# An antibody Fv against a conserved domain protein from Aquificota

The surface covered by this Fv combined a pair of strands, the loops beside them and one flank of a helix, with charged side chains scattered among hydrophobic ones. It belonged to a conserved domain protein from Aquificota, possibly just one domain of a longer chain.

Target: MEIKVKYRGKEQVLRFDKEKVTASDILKALGLSSEHAFVAKNGEIASEDEIISPEDSIKVVNAISGG

Starting Fv: VH: EVQLVESGGGLVQPGGSLRLSCAASGFTLSDYQIHWVRQAPGKGLEWVAYIYASISVLSYADSVKGRFTISADTSKNTAYLQMNSLRAEDTAVYYCARPDEERGRWSGFSYWGQGTLVTVSS VL: DIQMTQSPSSLSASVGDRVTITCRASQSIEYLLAWYQQKPGKAPKLLIYSASSLQSGVPSRFSGSGSGTDFTLTISSLQPEDFATYYCQQVLSVASTFGQGTKVEIK

This is the structural model for those sequences.
């Protein structure tokens, strides 16, 4: 399954050799944690266990840090 | 102590195959991104592929897509790079590398193996 | 695809010199840049991550600056052990790319 993601203005394709891909998997593939980033699926924040499909518009956003 | 040890390099004819191994110790390989980076003699560094085995994600550089296959064997704590249809331009030292766990991907690669030489020559 | 261009390709310097190496990205990578040192026959060694953060065990004479597309590695006072080749790397994309390298040689 190939998922197109946008992160910090860069579009890239992530290839998963499995049927079910979660928002958490997207973050891990980019080397991020849910403490520092989140997935926006079709314009809305996705929970970590939310299922992602190839048709979804996926954007990864860093969490705002107060420091 | 985190260690990465590459093996399997050697001399091979064009069109031939080799399998490289990246044996990991001091950490569970499947829980980290494992990258292959190569360096042709007298040249710079080129990213080749990565695998994150526990989430079944992998990626390849365009120059090796369709010819190289990355995999991992969790029971041996080892990643592999199966290289097929080798060409002269694949001649390089091949390194495996890993980012630091706490800083993630944006920290670059904190751990590198010693490299293994692949020579593709008639 | 993000291309990284280093400048200069090589330079000659004396011990004690201030050395500056630049790296330019073909598009913004914000601060997602690493610098490496490599000596002949050795694996690269991480010096700087996140454009300006010093890796543990790296001497304070090394510093990094920049964001967006233009980045600089500086060695404030070159030491004999600093003669090596230096590489930048963008880590924004999974298919990361390295600069072509800058060789620092003894004058």
């Amino acid at each position: 399954m190939e998922i197109k993601v946008k992160y910090r203005g860069k579009e890239q394709v992530l290839r998963f050799d499995k049927e079910k891909v979660t928002a958490s998997d997207i973050l891990k593939a980019l080397g991020l944690s849910s403490e520092h980033a989140f997935v926006a699926k079709n314009g809305e924040i996705a929970s970590e266990d939310e299922i992602i499909s190839p048709e979804d518009s996926i954007k990864v956003v860093n969490a705002i840090s107060g420091g | 102590e985190v260690q990465l040890v590459e093996s399997g390099g050697g001399l091979v004819q064009p069109g031939g195959s080799l399998r490289l191994s990246c044996a990991a110790s001091g950490f569970t390989l499947s829980d980290y991104q494992i990258h292959w980076v190569r360096q042709a003699p007298g040249k710079g560094l080129e990213w080749v592929a990565y695998i994150y085995a526990s989430i079944s994600v992998l990626s390849y550089a365009d120059s090796v897509k369709g010819r190289f296959t990355i995999s991992a064997d969790t029971s041996k704590n080892t990643a592999y790079l199966q290289m097929n249809s080798l060409r002269a331009e694949d001649t390089a030292v091949y390194y495996c590398a890993r980012p630091d766990e706490e800083r993630g991907r944006w920290s670059g690669f904190s751990y590198w193996g010693q490299g293994t030489l692949v020579t593709v020559s008639s | 695809d993000i291309q990284m261009t280093q400048s200069p390709s090589s330079l000659s310097a004396s011990v004690g010199d201030r050395v500056t190496i630049t790296c330019r990205a073909s598009q913004s990578i914000e601060y997602l840049l690493a610098w490496y040192q490599q000596k002949p026959g050795k694996a690269p060694k991480l010096l700087i991550y996140s454009a300006s953060s010093l890796q543990s065990g790296v001497p304070s004479r090394f510093s990094g600056s920049g964001s967006g597309t233009d980045f600089t590695l500086t060695i404030s006072s070159l030491q004999p052990e600093d003669f090596a080749t230096y590489y930048c790397q963008q880590v924004l994309s999974v298919a990361s790319t390295f600069g072509q390298g800058t060789k620092v040689e003894i004058k």

All structures were computer models, and every effect on binding was predicted from them rather than measured. Numbering runs sequentially along each chain, not by an antibody scheme. Binder residues are labelled VH or VL, and all others belong to the target.

## 1. VH Gln33 to Val

Put simply, VH Gln33 to Val was predicted to make the Fv stick much less tightly than the starting design. This CDR-H1 glutamine had hydrogen-bonded to the backbone of Lys28 and Ala29 in the target helix. Valine is shorter and has no polar group to offer, which may explain why the mutant could not be placed reliably.

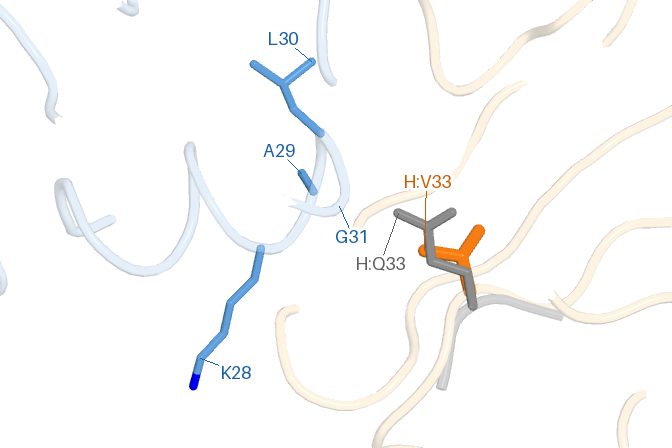
VH Gln33 to Val, laid onto the earlier pose, with the old side chain gray, the new one orange and target Lys28, Ala29, Leu30 and Gly31 blue. Only one of the repeated predictions is pictured each time, with dashes for its possible hydrogen bonds; a bond that most other predictions lack is treated as absent in the text.

## 2. VH Tyr50 to Ser

VH Tyr50 to Ser seemed to diminish predicted affinity sharply. From CDR-H2, the tyrosine had hydrogen-bonded to the backbone of Ala29. Serine keeps a hydroxyl but lacks the ring's reach and bulk, and either loss could have left the mutant without a trustworthy pose.

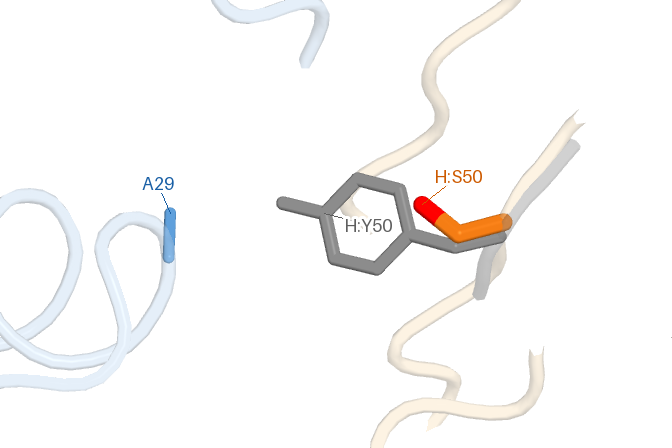
VH Tyr50 to Ser, shown with target Ala29.

## 3. VH Ser56 to Asn

With VH Ser56 to Asn, the modelled Fv held the target far less firmly. This CDR-H2 serine had lain against Asp17 and Lys18, making a backbone-to-backbone hydrogen bond with Asp17. No convincing complex emerged, so I could only suspect that the larger side chain fitted poorly where the main chains met.

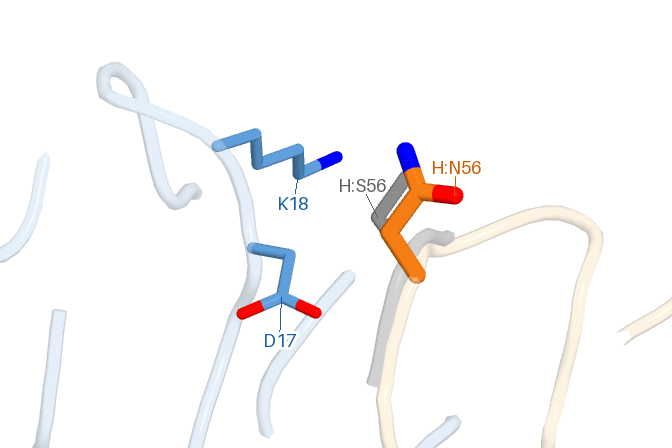
VH Ser56 to Asn beside target Asp17 and Lys18.

## 4. VH Val57 to Ile

Where VH Val57 to Ile was made, computed affinity fell steeply. The valine, also in CDR-H2, had nestled against Phe16 and Ala29. Isoleucine adds just one carbon, yet the pose became uncertain, suggesting that this hydrophobic spot had no room to spare.

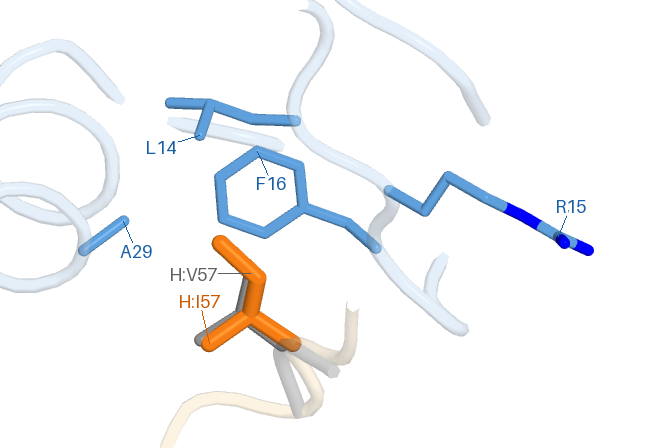
VH Val57 to Ile with target Leu14, Arg15, Phe16 and Ala29.

## 5. VH Tyr52 to Lys

The complex with the VH Tyr52 to Lys mutant was predicted to be far weaker than the running best, still the starting design. The CDR-H2 tyrosine had rested against Lys28. Replacing an aromatic surface with a positive charge beside another lysine was plausibly repulsive, though there was no dependable model in which to check.

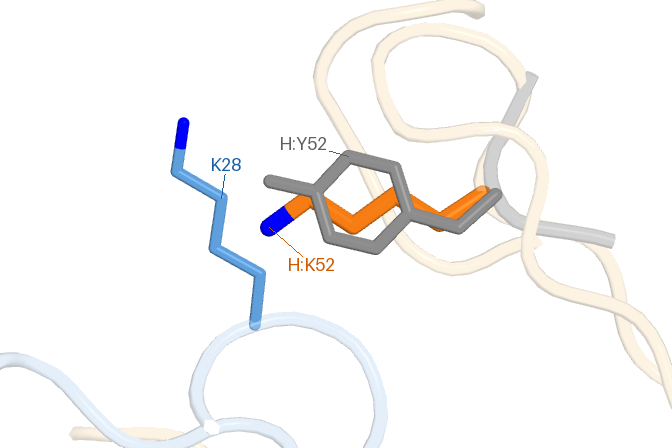
VH Tyr52 to Lys, laid onto the earlier pose, next to target Lys28.

## 6. VH Val57 to Asp

If I had to sum up the prediction for VH Val57 to Asp, it would be "much worse". The valine's contacts with Phe16 and Ala29 gave way to an unresolved binding mode. Aspartate is about the same size, so the likely cost here was burying a charge against nonpolar side chains.

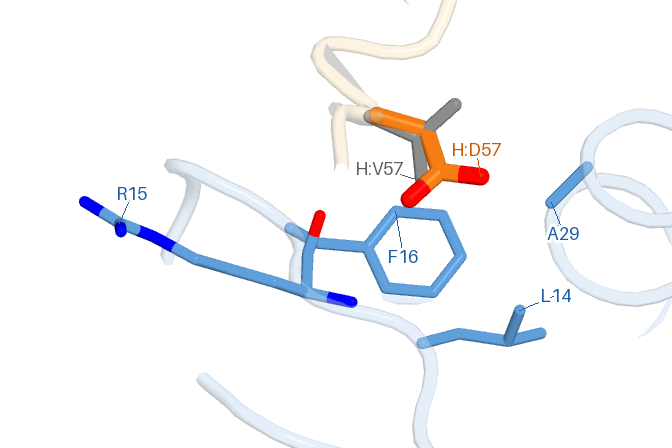
VH Val57 to Asp, laid onto the earlier pose, with target Leu14, Arg15, Phe16 and Ala29.

## 7. VL Ser93 to Leu

Put simply, VL Ser93 to Leu made the Fv stick more tightly in the prediction. The CDR-L3 serine had touched Lys10, whereas leucine lay against Gln12. Elsewhere, VL Ile2 lost contact with Lys10, and VL Leu32 with Arg8. Added nonpolar packing along the glutamine presumably outweighed those losses. This mutant became the running best.

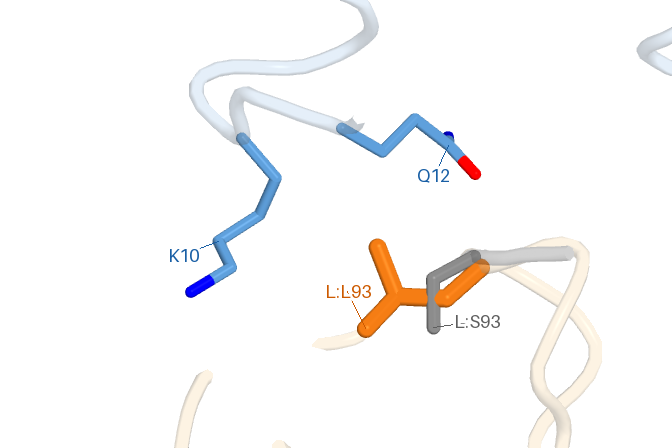
VL Ser93 to Leu with target Lys10 and Gln12.

## 8. VH Leu58 to Ile

VH Leu58 to Ile appeared to lower predicted affinity and was not kept. Both residues packed against Arg15 from CDR-H2 and made the same backbone-to-backbone hydrogen bond with it. The contacts therefore did not explain the difference, though branching nearer the main chain may have fitted less well.

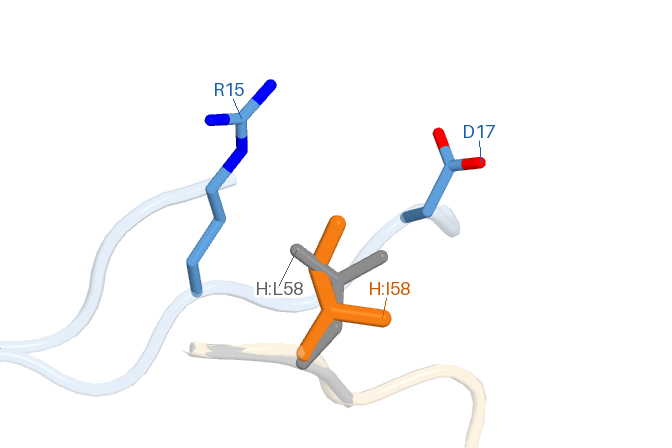
VH Leu58 to Ile alongside target Arg15 and Asp17.

## 9. VH Ile55 to Trp

With VH Ile55 to Trp, the Fv was expected to hold the target much less firmly. The CDR-H2 isoleucine had sat against Asp25, Lys28 and Ala29 on the helix. The mutant found no credible pose, probably because the indole was too bulky for that space.

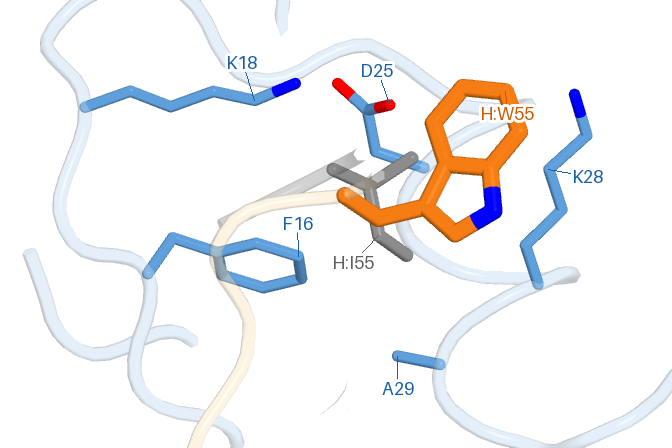
VH Ile55 to Trp among target Phe16, Lys18, Asp25, Lys28 and Ala29.

## 10. VH Ser56 to Asp

Where VH Ser56 to Asp was made, predicted affinity dropped a long way. Aspartate retained the serine's backbone hydrogen bond to Asp17 and its packing with Asp17 and Lys18, so no lost contact accounted for this. Repulsion from Asp17 may have contributed, but neutral asparagine had also fared badly, pointing to size or backbone preference.

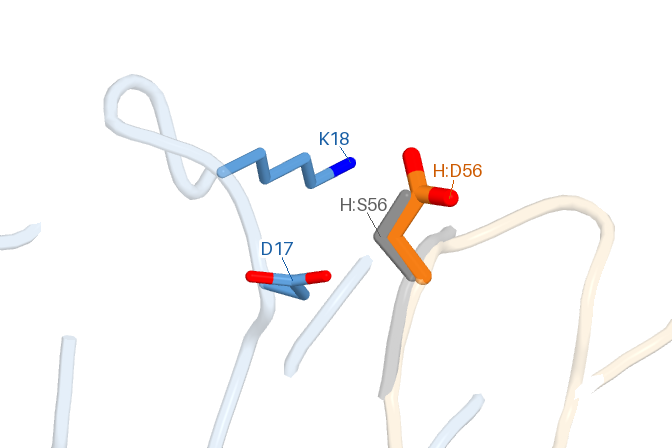
VH Ser56 to Asp beside target Asp17 and Lys18.

## 11. VH Val57 to Ala

The complex with the VH Val57 to Ala mutant was computed to be tighter than the running best. Alanine still touched Phe16 but no longer reached Ala29, and VH Tyr50 lost its hydrogen bond to Ala29. Lost contacts hardly explain a gain, but together with the isoleucine and aspartate results, this suggested a cramped site suited to something small and nonpolar. The substitution was carried forward with VL Leu93.

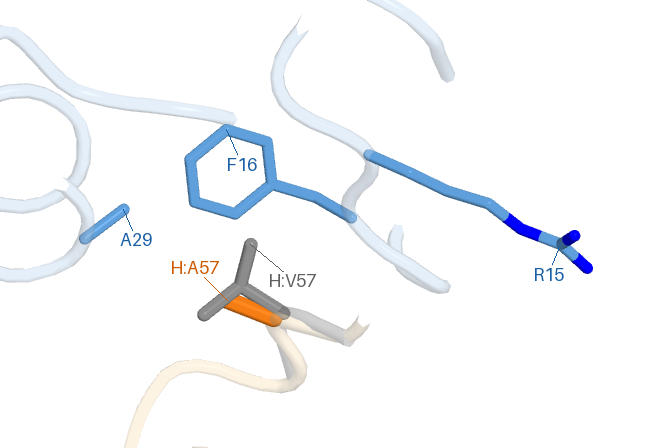
VH Val57 to Ala with target Arg15, Phe16 and Ala29.

## 12. VL Tyr31 to His

In a word, the prediction for VL Tyr31 to His was "neutral". The CDR-L1 tyrosine had packed against Arg8 and hydrogen-bonded to it, while histidine made no persistent contact. Meanwhile VH Arg105 reached Leu30 and VL Gln27 gained a hydrogen bond to Lys10, perhaps in compensation. The running best kept its tyrosine.

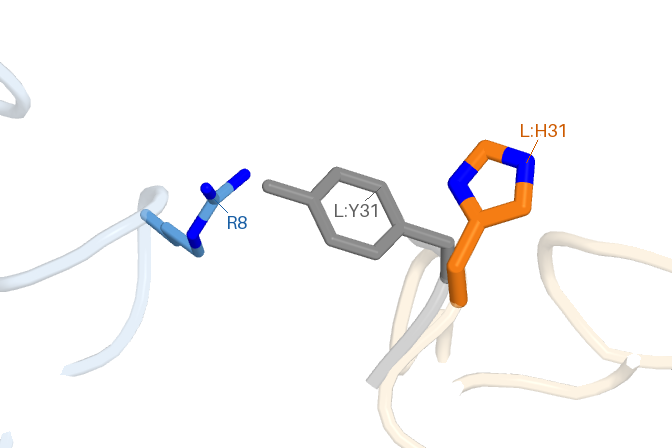
VL Tyr31 to His near target Arg8.

## 13. VL Leu93 to Arg

Put simply, VL Leu93 to Arg loosened the predicted grip, so leucine stayed. Arginine preserved the packing against Gln12 and added a hydrogen bond to the backbone of Glu11. That bond may not have repaid the cost of confining a flexible, positive side chain in the neighbourhood of Lys10.

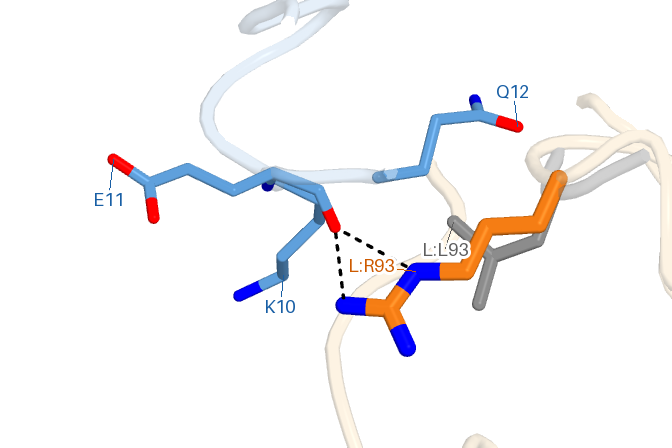
VL Leu93 to Arg with target Lys10, Glu11 and Gln12.

## 14. VH Ile55 to His

VH Ile55 to His seemed to leave predicted affinity essentially intact. Histidine still packed against Asp25 and Lys28 and gained a hydrogen bond to Asp25, but gave up the isoleucine's Ala29 contact and backbone hydrogen bond to Lys18. It looked like an even trade, open to a ring smaller than tryptophan's. Isoleucine was retained.

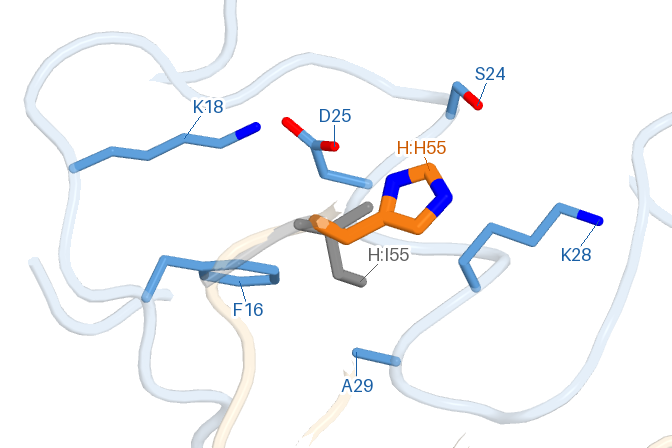
VH Ile55 to His among target Phe16, Lys18, Ser24, Asp25, Lys28 and Ala29.

## 15. VL Leu93 to Pro

With VL Leu93 to Pro, the modelled Fv held the target far less firmly. Proline touched Leu30 instead of Gln12, and its neighbours suffered: VL Leu92 left Arg8 and Lys10, and VL Val94 lost its backbone hydrogen bond to Gln12. The constrained ring probably bent CDR-L3 away from the target strand, and it was not adopted.

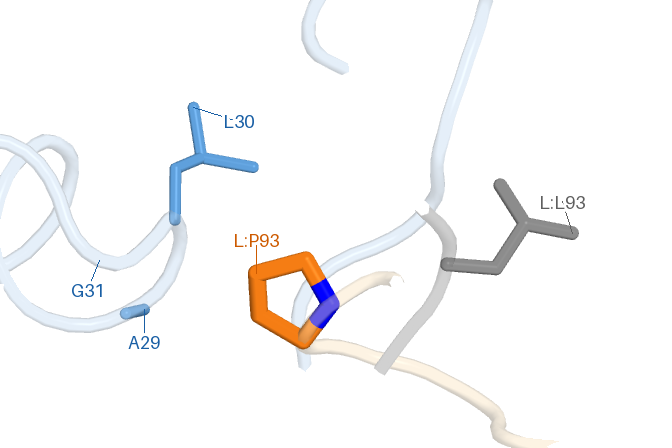
VL Leu93 to Pro, with the old binder laid onto the new pose, near target Ala29, Leu30 and Gly31.

## 16. VH Trp106 to Pro

Where VH Trp106 to Pro was made, predicted affinity climbed. The CDR-H3 tryptophan had only grazed Leu30 and Gly31, whereas proline packed against Tyr7. VH Glu102 gained contact with Leu32 and a hydrogen bond to Ser33, and VH Tyr50 recovered its bond to Ala29. I inferred that proline settled the loop into a better-fitting shape. The substitution was kept.

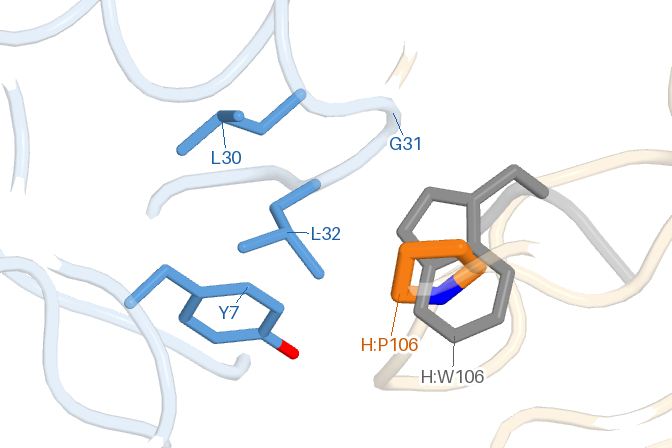
VH Trp106 to Pro with target Tyr7, Leu30, Gly31 and Leu32.

## What the target wanted from a binder

The best design overall combined VL Ser93 to Leu, VH Val57 to Ala and VH Trp106 to Pro. Its interface was modelled with confidence, and it was predicted to bind far better than the start.

Final Fv: VH: EVQLVESGGGLVQPGGSLRLSCAASGFTLSDYQIHWVRQAPGKGLEWVAYIYASISALSYADSVKGRFTISADTSKNTAYLQMNSLRAEDTAVYYCARPDEERGRPSGFSYWGQGTLVTVSS VL: DIQMTQSPSSLSASVGDRVTITCRASQSIEYLLAWYQQKPGKAPKLLIYSASSLQSGVPSRFSGSGSGTDFTLTISSLQPEDFATYYCQQVLLVASTFGQGTKVEIK

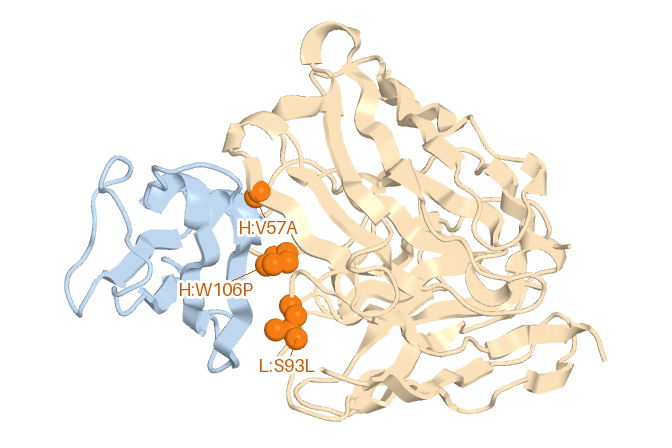
The final complex, with the target pale blue, the Fv pale orange and side chains that differ from the start as orange spheres.

Against the helix, the predictions favored VH Gln33, whose amide could reach the backbone, and the aromatic VH Tyr50 and VH Tyr52. VH position 55 accepted a medium-sized side chain, isoleucine or histidine. Along Arg15 to Asp17, where the main chains paired, they favored a small serine at VH 56, a small nonpolar alanine at VH 57 and leucine at VH 58.

Nonpolar leucine at VL 93 suited Gln12, flanked by backbone hydrogen bonds from VL Leu92 and VL Val94, while proline at VH 106 suited Tyr7. VL Glu30 formed a salt bridge with Arg8, and VH Glu102 hydrogen-bonded to Ser33 and His36, though neither was varied. The nearby VL Tyr31 appeared replaceable.

The predictions argued against shortening VH 33 or 50, enlarging VH 56 or 57, and putting tryptophan at VH 55 or isoleucine at VH 58. They also disfavored positive charge at VH 52 or VL 93, negative charge at VH 56 or 57, and proline at VL 93, where CDR-L3 ran against the target strand.